Researcher: The target is an ArnR1-like winged helix-turn-helix domain-containing protein from unclassified Nitrososphaerota.

Target sequence: MVHNNATVTDTLAIILASATGKGVSDKEIMSRTHLSYNYLLRYLTVLFQNVLIEYDESTNLLTTSEKGKRLLVTCKEIRKFIH

Starting minibinder: MSESSKERLNAAFNAALIILFSPKEDREKPEEKIIKNVKKMDPETARKFYRVFAALVRNNSEDDEEIEEFLEKIKEIIN

Modeller: All structures and outcomes here are computed predictions, judged at the binding interface rather than measured.

Researcher: What does F13Y do in the binder's first helix?

Modeller: It is predicted to weaken binding. The binder's Phe13 rests against the target's Ile78 and Phe81, and with tyrosine no reliable pose emerges. The added hydroxyl may be poorly tolerated on that nonpolar surface.

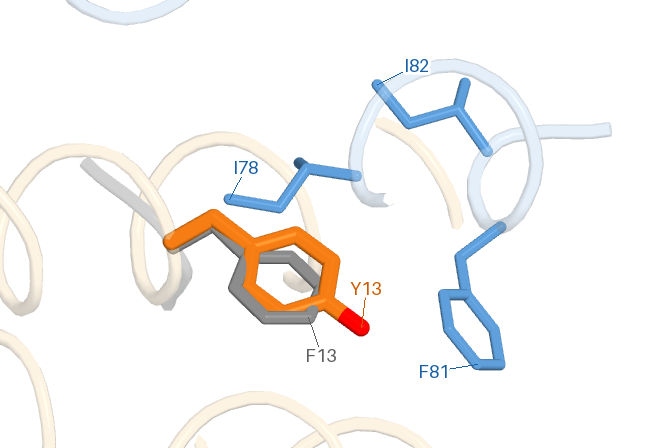
F13Y near the target's Ile78, Phe81 and Ile82, with the old side chain gray, the new one orange and target residues blue. Each close-up shows one of several predicted models, with close polar atoms joined by dashes; the text counts only contacts that most of the models share.

Researcher: And A55K, in the third helix?

Modeller: Predicted affinity is higher. The binder's Ala55 has no consistent contact, whereas lysine reaches the target's Glu77, lying against it and forming a salt bridge that probably explains the gain. Elsewhere, the binder's Thr45 meets the target's Phe81, and its Phe21 leaves the target's Leu71. This becomes the working design.

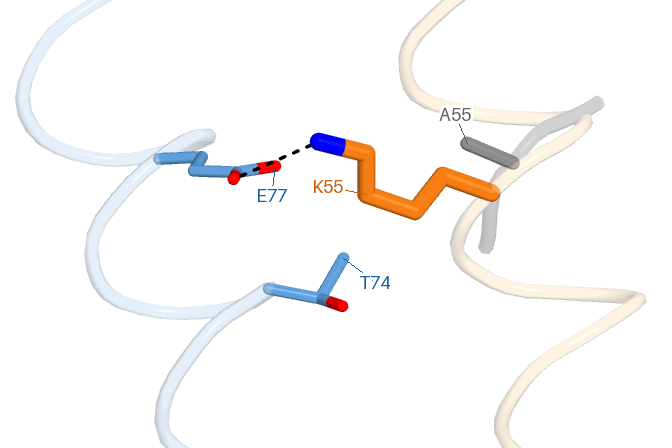
A55K with the target's Thr74 and Glu77.

Researcher: How does F13L fare?

Modeller: It ranks far lower, and the binder cannot be placed with confidence. Leucine is still hydrophobic, so the target's Ile78 and Phe81 seem to need the size or flat face of a phenyl ring. Phenylalanine stays.

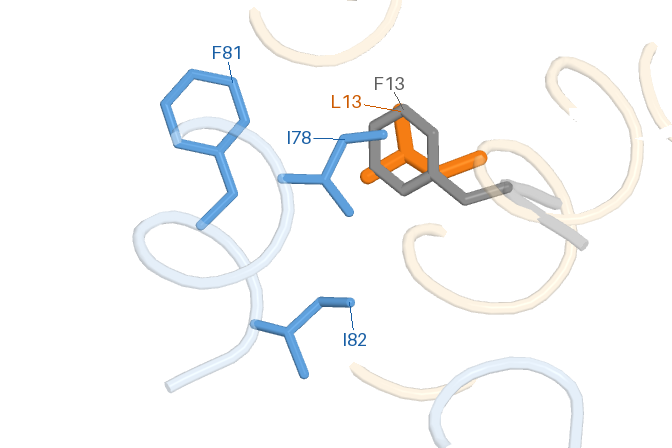
F13L beside the target's Ile78, Phe81 and Ile82.

Researcher: What about V52I in the third helix?

Modeller: That is predicted to strengthen binding greatly. The binder's Val52 touches only the target's Ile78, while isoleucine also reaches Glu77 and Phe81. Its extra carbon probably fills spare room along that target helix. The binder's Lys55 stops packing against Glu77 but keeps the salt bridge. Ile52 joins the working design.

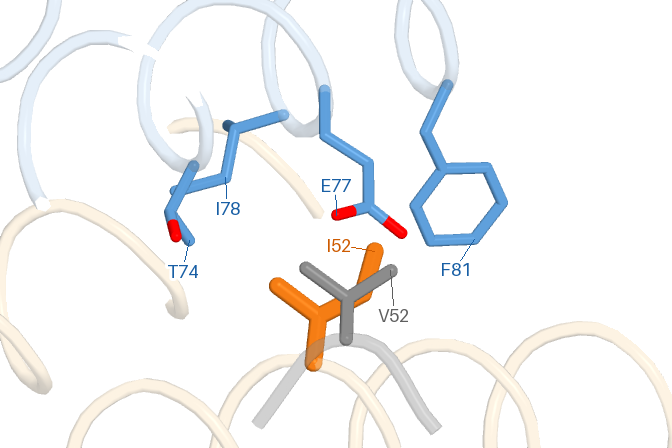
V52I with the target's Thr74, Glu77, Ile78 and Phe81.

Researcher: Does K33I in the second helix change anything?

Modeller: Predicted affinity is about the same. Neither side chain makes lasting contact with the target, which may be why losing the charge matters little. The working design keeps Lys33.

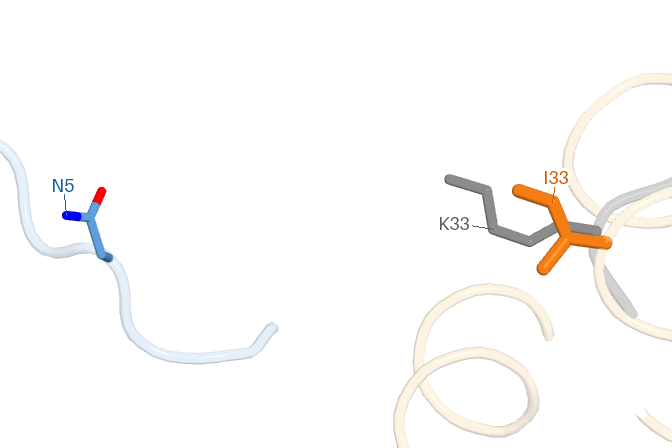
K33I with the target's Asn5.

Researcher: How about N14L in the first helix?

Modeller: It comes out far behind in the prediction. The binder's Asn14 sits against the target's Val8, and in the starting design it also hydrogen-bonds to that residue's backbone. Leucine yields no dependable pose, perhaps because it cannot offer the backbone a polar partner.

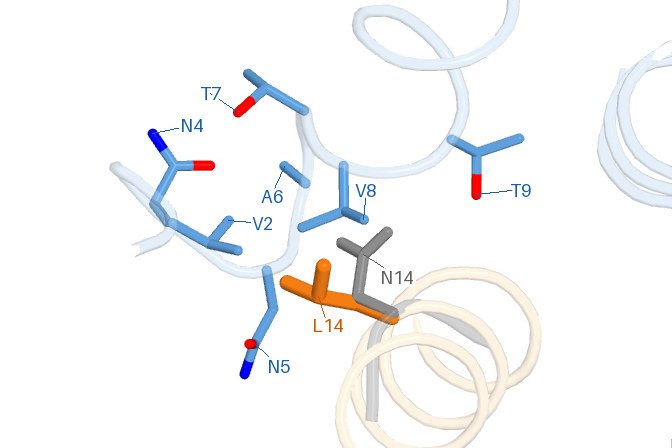
N14L laid onto the earlier design's pose, with the target's Val2 and Asn4 through Thr9.

Researcher: What happens with L9M, in the same helix?

Modeller: Predicted affinity is much lower. Methionine touches the target's Phe81 and Ile82 just as the binder's Leu9 does, though the binder's Thr45 loses Phe81. Those contacts hardly explain so large a drop. Branched leucine may simply fit better than a flexible chain, and it stays.

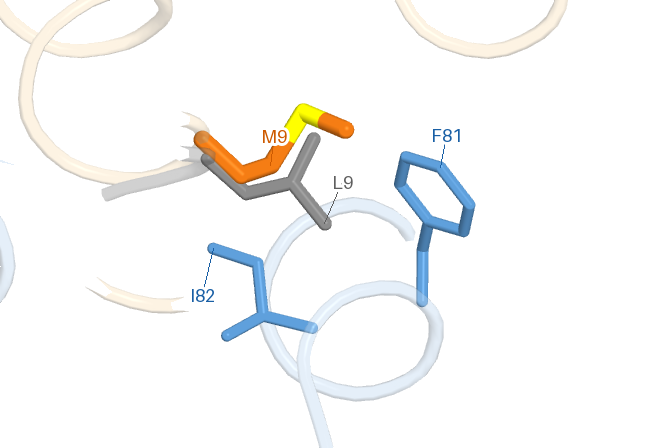
L9M beside the target's Phe81 and Ile82.

Researcher: And N10Y/F13Y together?

Modeller: The pair is predicted to be very harmful. The binder's Asn10 lies against the target's Ile82, and its Phe13 against Ile78 and Phe81, but the variant has no trustworthy pose. F13Y already ranks lower alone, and the separate effect of N10Y is unknown.

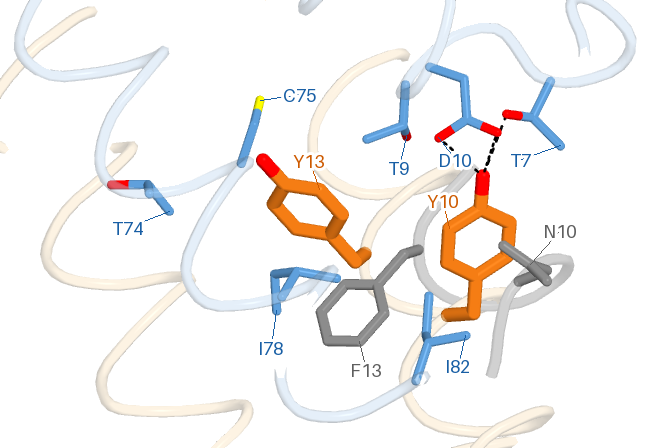
N10Y/F13Y with target residues including Thr7, Thr9, Ile78 and Ile82.

Researcher: What does the neighbouring replacement A11K do?

Modeller: The ranking is essentially unchanged. Neither alanine nor lysine holds a contact with the target, so the new charge apparently finds no partner. It is not carried forward.

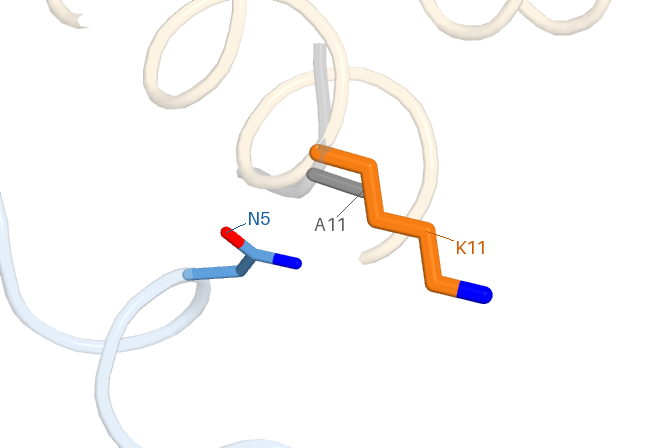
A11K with the target's Asn5.

Researcher: How does N14D/N60L compare, spanning the first and third helices?

Modeller: It comes out ahead in the prediction. The binder's Asp14 lies against the target's Thr7 and Val8 and hydrogen-bonds to the Val8 backbone, a natural role for a carboxylate. Where the binder's Asn60 only grazes the target's Leu52, Lys67 and Leu71, leucine settles against both leucines. The binder's Phe21 also gains the target's Leu12. Either replacement could account for the improvement, and both enter the working design.

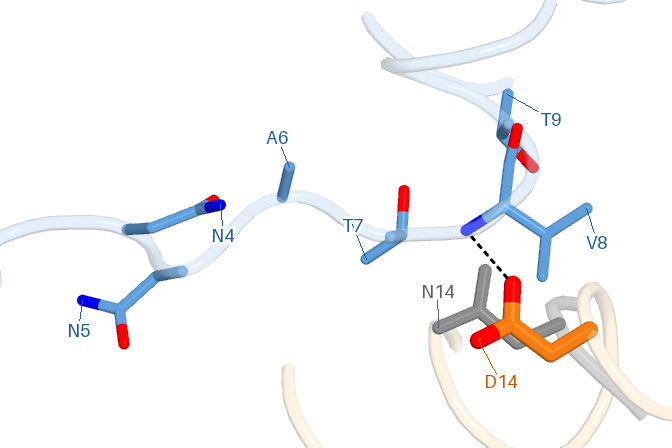
N14D with the target's Asn4 through Thr9.

Researcher: What about L56V in the third helix?

Modeller: It is predicted to weaken binding sharply. Valine still touches the target's Thr74, as leucine does. However, the binder's Leu60 trades the target's Leu52 for Lys67, and the binder's Met1 loses the target's Phe81. The shorter side chain may let the helix sit differently, so Leu56 remains.

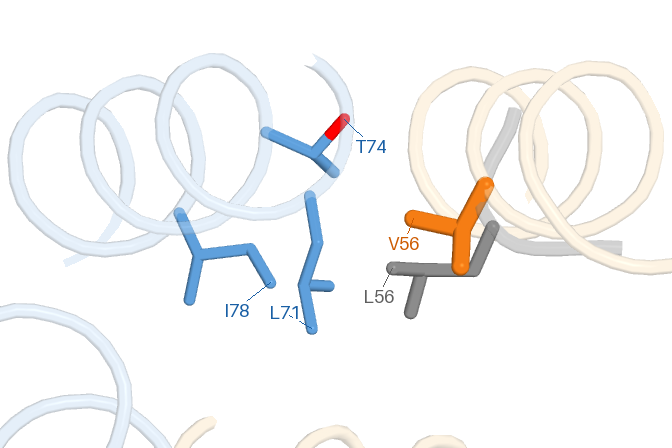
L56V with the target's Leu71, Thr74 and Ile78.

Researcher: And L17Q in the first helix?

Modeller: This variant ranks much lower. The binder's Leu17 nestles against the target's Val8, Thr9 and Leu12. Glutamine keeps only Val8 of these, and touches and hydrogen-bonds to the target's Tyr43 in an altered pose. The binder also loses Asp14's backbone hydrogen bond, Met1's contact with the target's Phe81 and Leu60's with the target's Leu52. A polar amide seems ill suited to this largely hydrophobic patch.

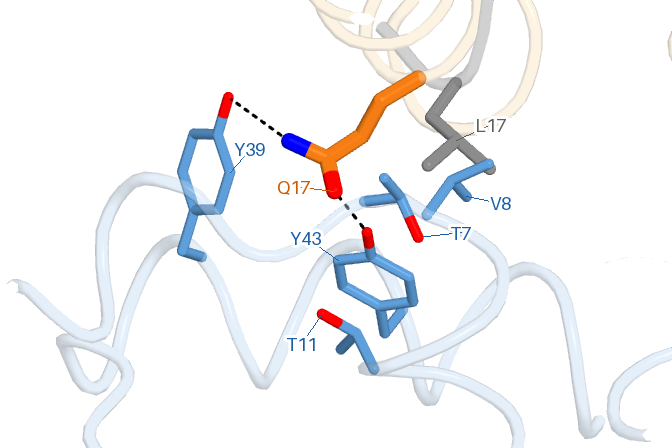
L17Q, with the old binder laid onto the new pose, near the target's Thr7, Val8, Thr11, Tyr39 and Tyr43.

Researcher: What is the effect of K48G in the third helix?

Modeller: It is predicted to be harmless, with no real gain. The binder's Lys48 leans on the target's Phe81, which glycine scarcely reaches, and the binder's Met1 and Thr45 lose Phe81 too. These contacts appear dispensable, though the working design retains lysine.

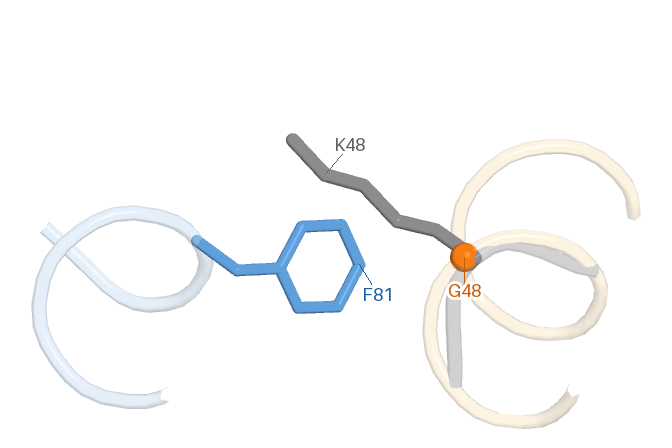
K48G beside the target's Phe81.

Researcher: How does L9Y/K55A fare?

Modeller: Predicted affinity falls steeply. The binder's Tyr9 keeps the target's Phe81 and Ile82, adds Ile78 and hydrogen-bonds to its backbone, while Ala55 gives up the salt bridge to the target's Glu77. The binder's Phe13 loses the target's Phe81, and its Leu60 shifts from the target's Leu52 to Lys67. Crowding by tyrosine and the missing salt bridge could both contribute. Neither replacement is kept.

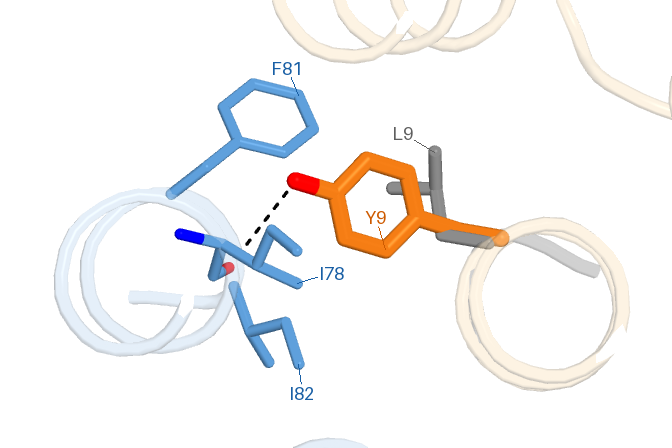
L9Y with the target's Ile78, Phe81 and Ile82.

Researcher: And I35V in the second helix?

Modeller: It ranks level with the working design, which keeps Ile35. Neither side chain engages the target consistently, so trimming a carbon presumably leaves the interface alone.

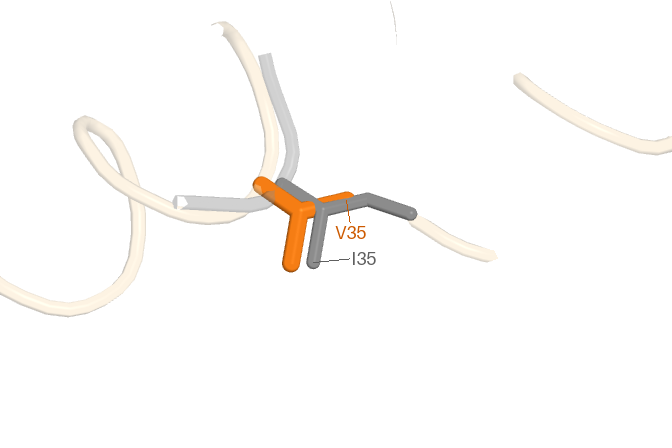
I35V, with no target residue close enough to draw.

Researcher: What does L60W do?

Modeller: It is predicted to weaken binding severely. Tryptophan keeps leucine's contacts with the target's Leu52 and Leu71 and adds Asn50, but the binder's Phe21 loses both Asn50 and Leu52 on the target. The bulky ring probably displaces Phe21, so Leu60 stays.

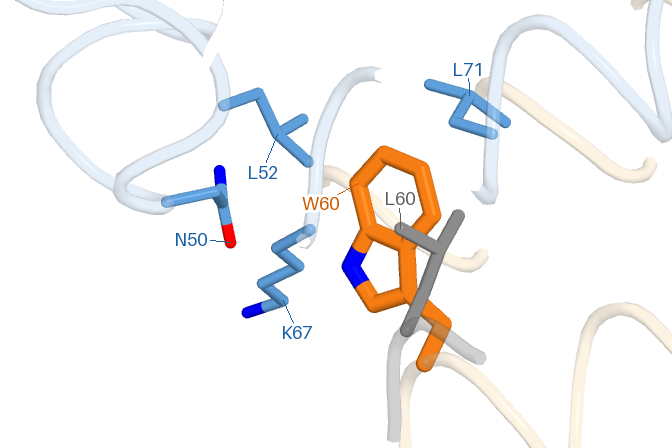
L60W with the target's Asn50, Leu52, Lys67 and Leu71.

Researcher: What about L17F?

Modeller: The prediction finds it helpful. Phenylalanine preserves leucine's contacts with the target's Val8, Thr9 and Leu12 and extends to Leu71 and Ile78. The larger nonpolar ring seems to fill the space between two target helices. Phe17 goes into the working design.

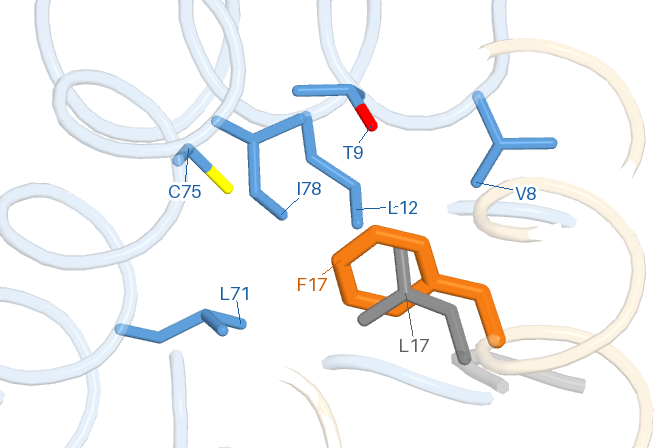
L17F among the target's Val8, Thr9, Leu12, Leu71, Cys75 and Ile78.

Researcher: And K55I/L56A?

Modeller: That variant lands far behind in the prediction. The binder's Ile55 cannot form the salt bridge to the target's Glu77, and its Ala56 only brushes the target's Thr74. The binder's Ile52 also loses Glu77, while its Leu60 picks up the target's Lys67. Losing the charge and shortening the side chain may both matter, and neither replacement is adopted.

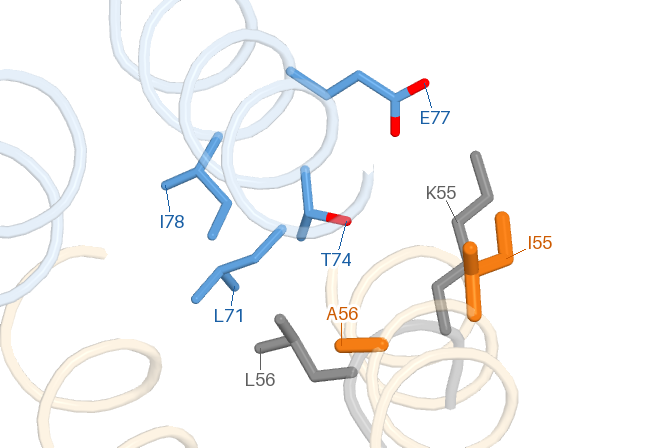
K55I/L56A with the target's Leu71, Thr74, Glu77 and Ile78.

Researcher: Which design is best overall?

Modeller: The one carrying N14D/L17F/V52I/A55K/N60L. Its predicted affinity is far higher than the starting design's, and its interface is modelled with confidence.

Final sequence: MSESSKERLNAAFDAAFIILFSPKEDREKPEEKIIKNVKKMDPETARKFYRIFAKLVRNLSEDDEEIEEFLEKIKEIIN

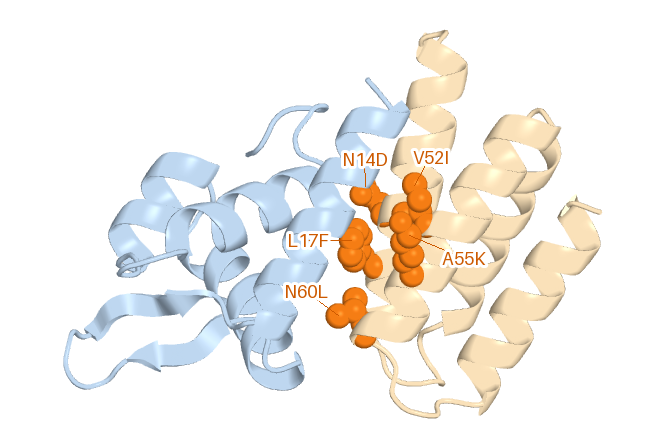
The final complex, with the target pale blue, the binder pale orange and side chains that differ from the start as orange spheres.

Researcher: What does this target want from a binder?

Modeller: The predictions favor closely fitted hydrophobic side chains on the binder's first and third helices. Around the target's Ile78, Phe81 and Ile82, they favor the binder's Leu9, Phe13 and Ile52. The binder's Phe17 spans the target's Val8, Leu12, Leu71 and Ile78, and its Leu56 covers the target's Thr74. The binder's Phe21 and Leu60 share the patch around the target's Leu52.

Two polar contacts complement that packing: the binder's Lys55 pairs with the target's Glu77, and its Asp14 hydrogen-bonds to the target's Val8 backbone. Asp14 and Leu60 are supported only as a pair.

On the binder, the predictions argue against methionine at 9, tyrosine or leucine at 13, leucine at 14, glutamine at 17, shortening Leu56 and tryptophan at 60. The replacements at 11, 33, 35 and 48 make little difference. Extra bulk appears to pay only where there is room, without pushing a neighbour off the target.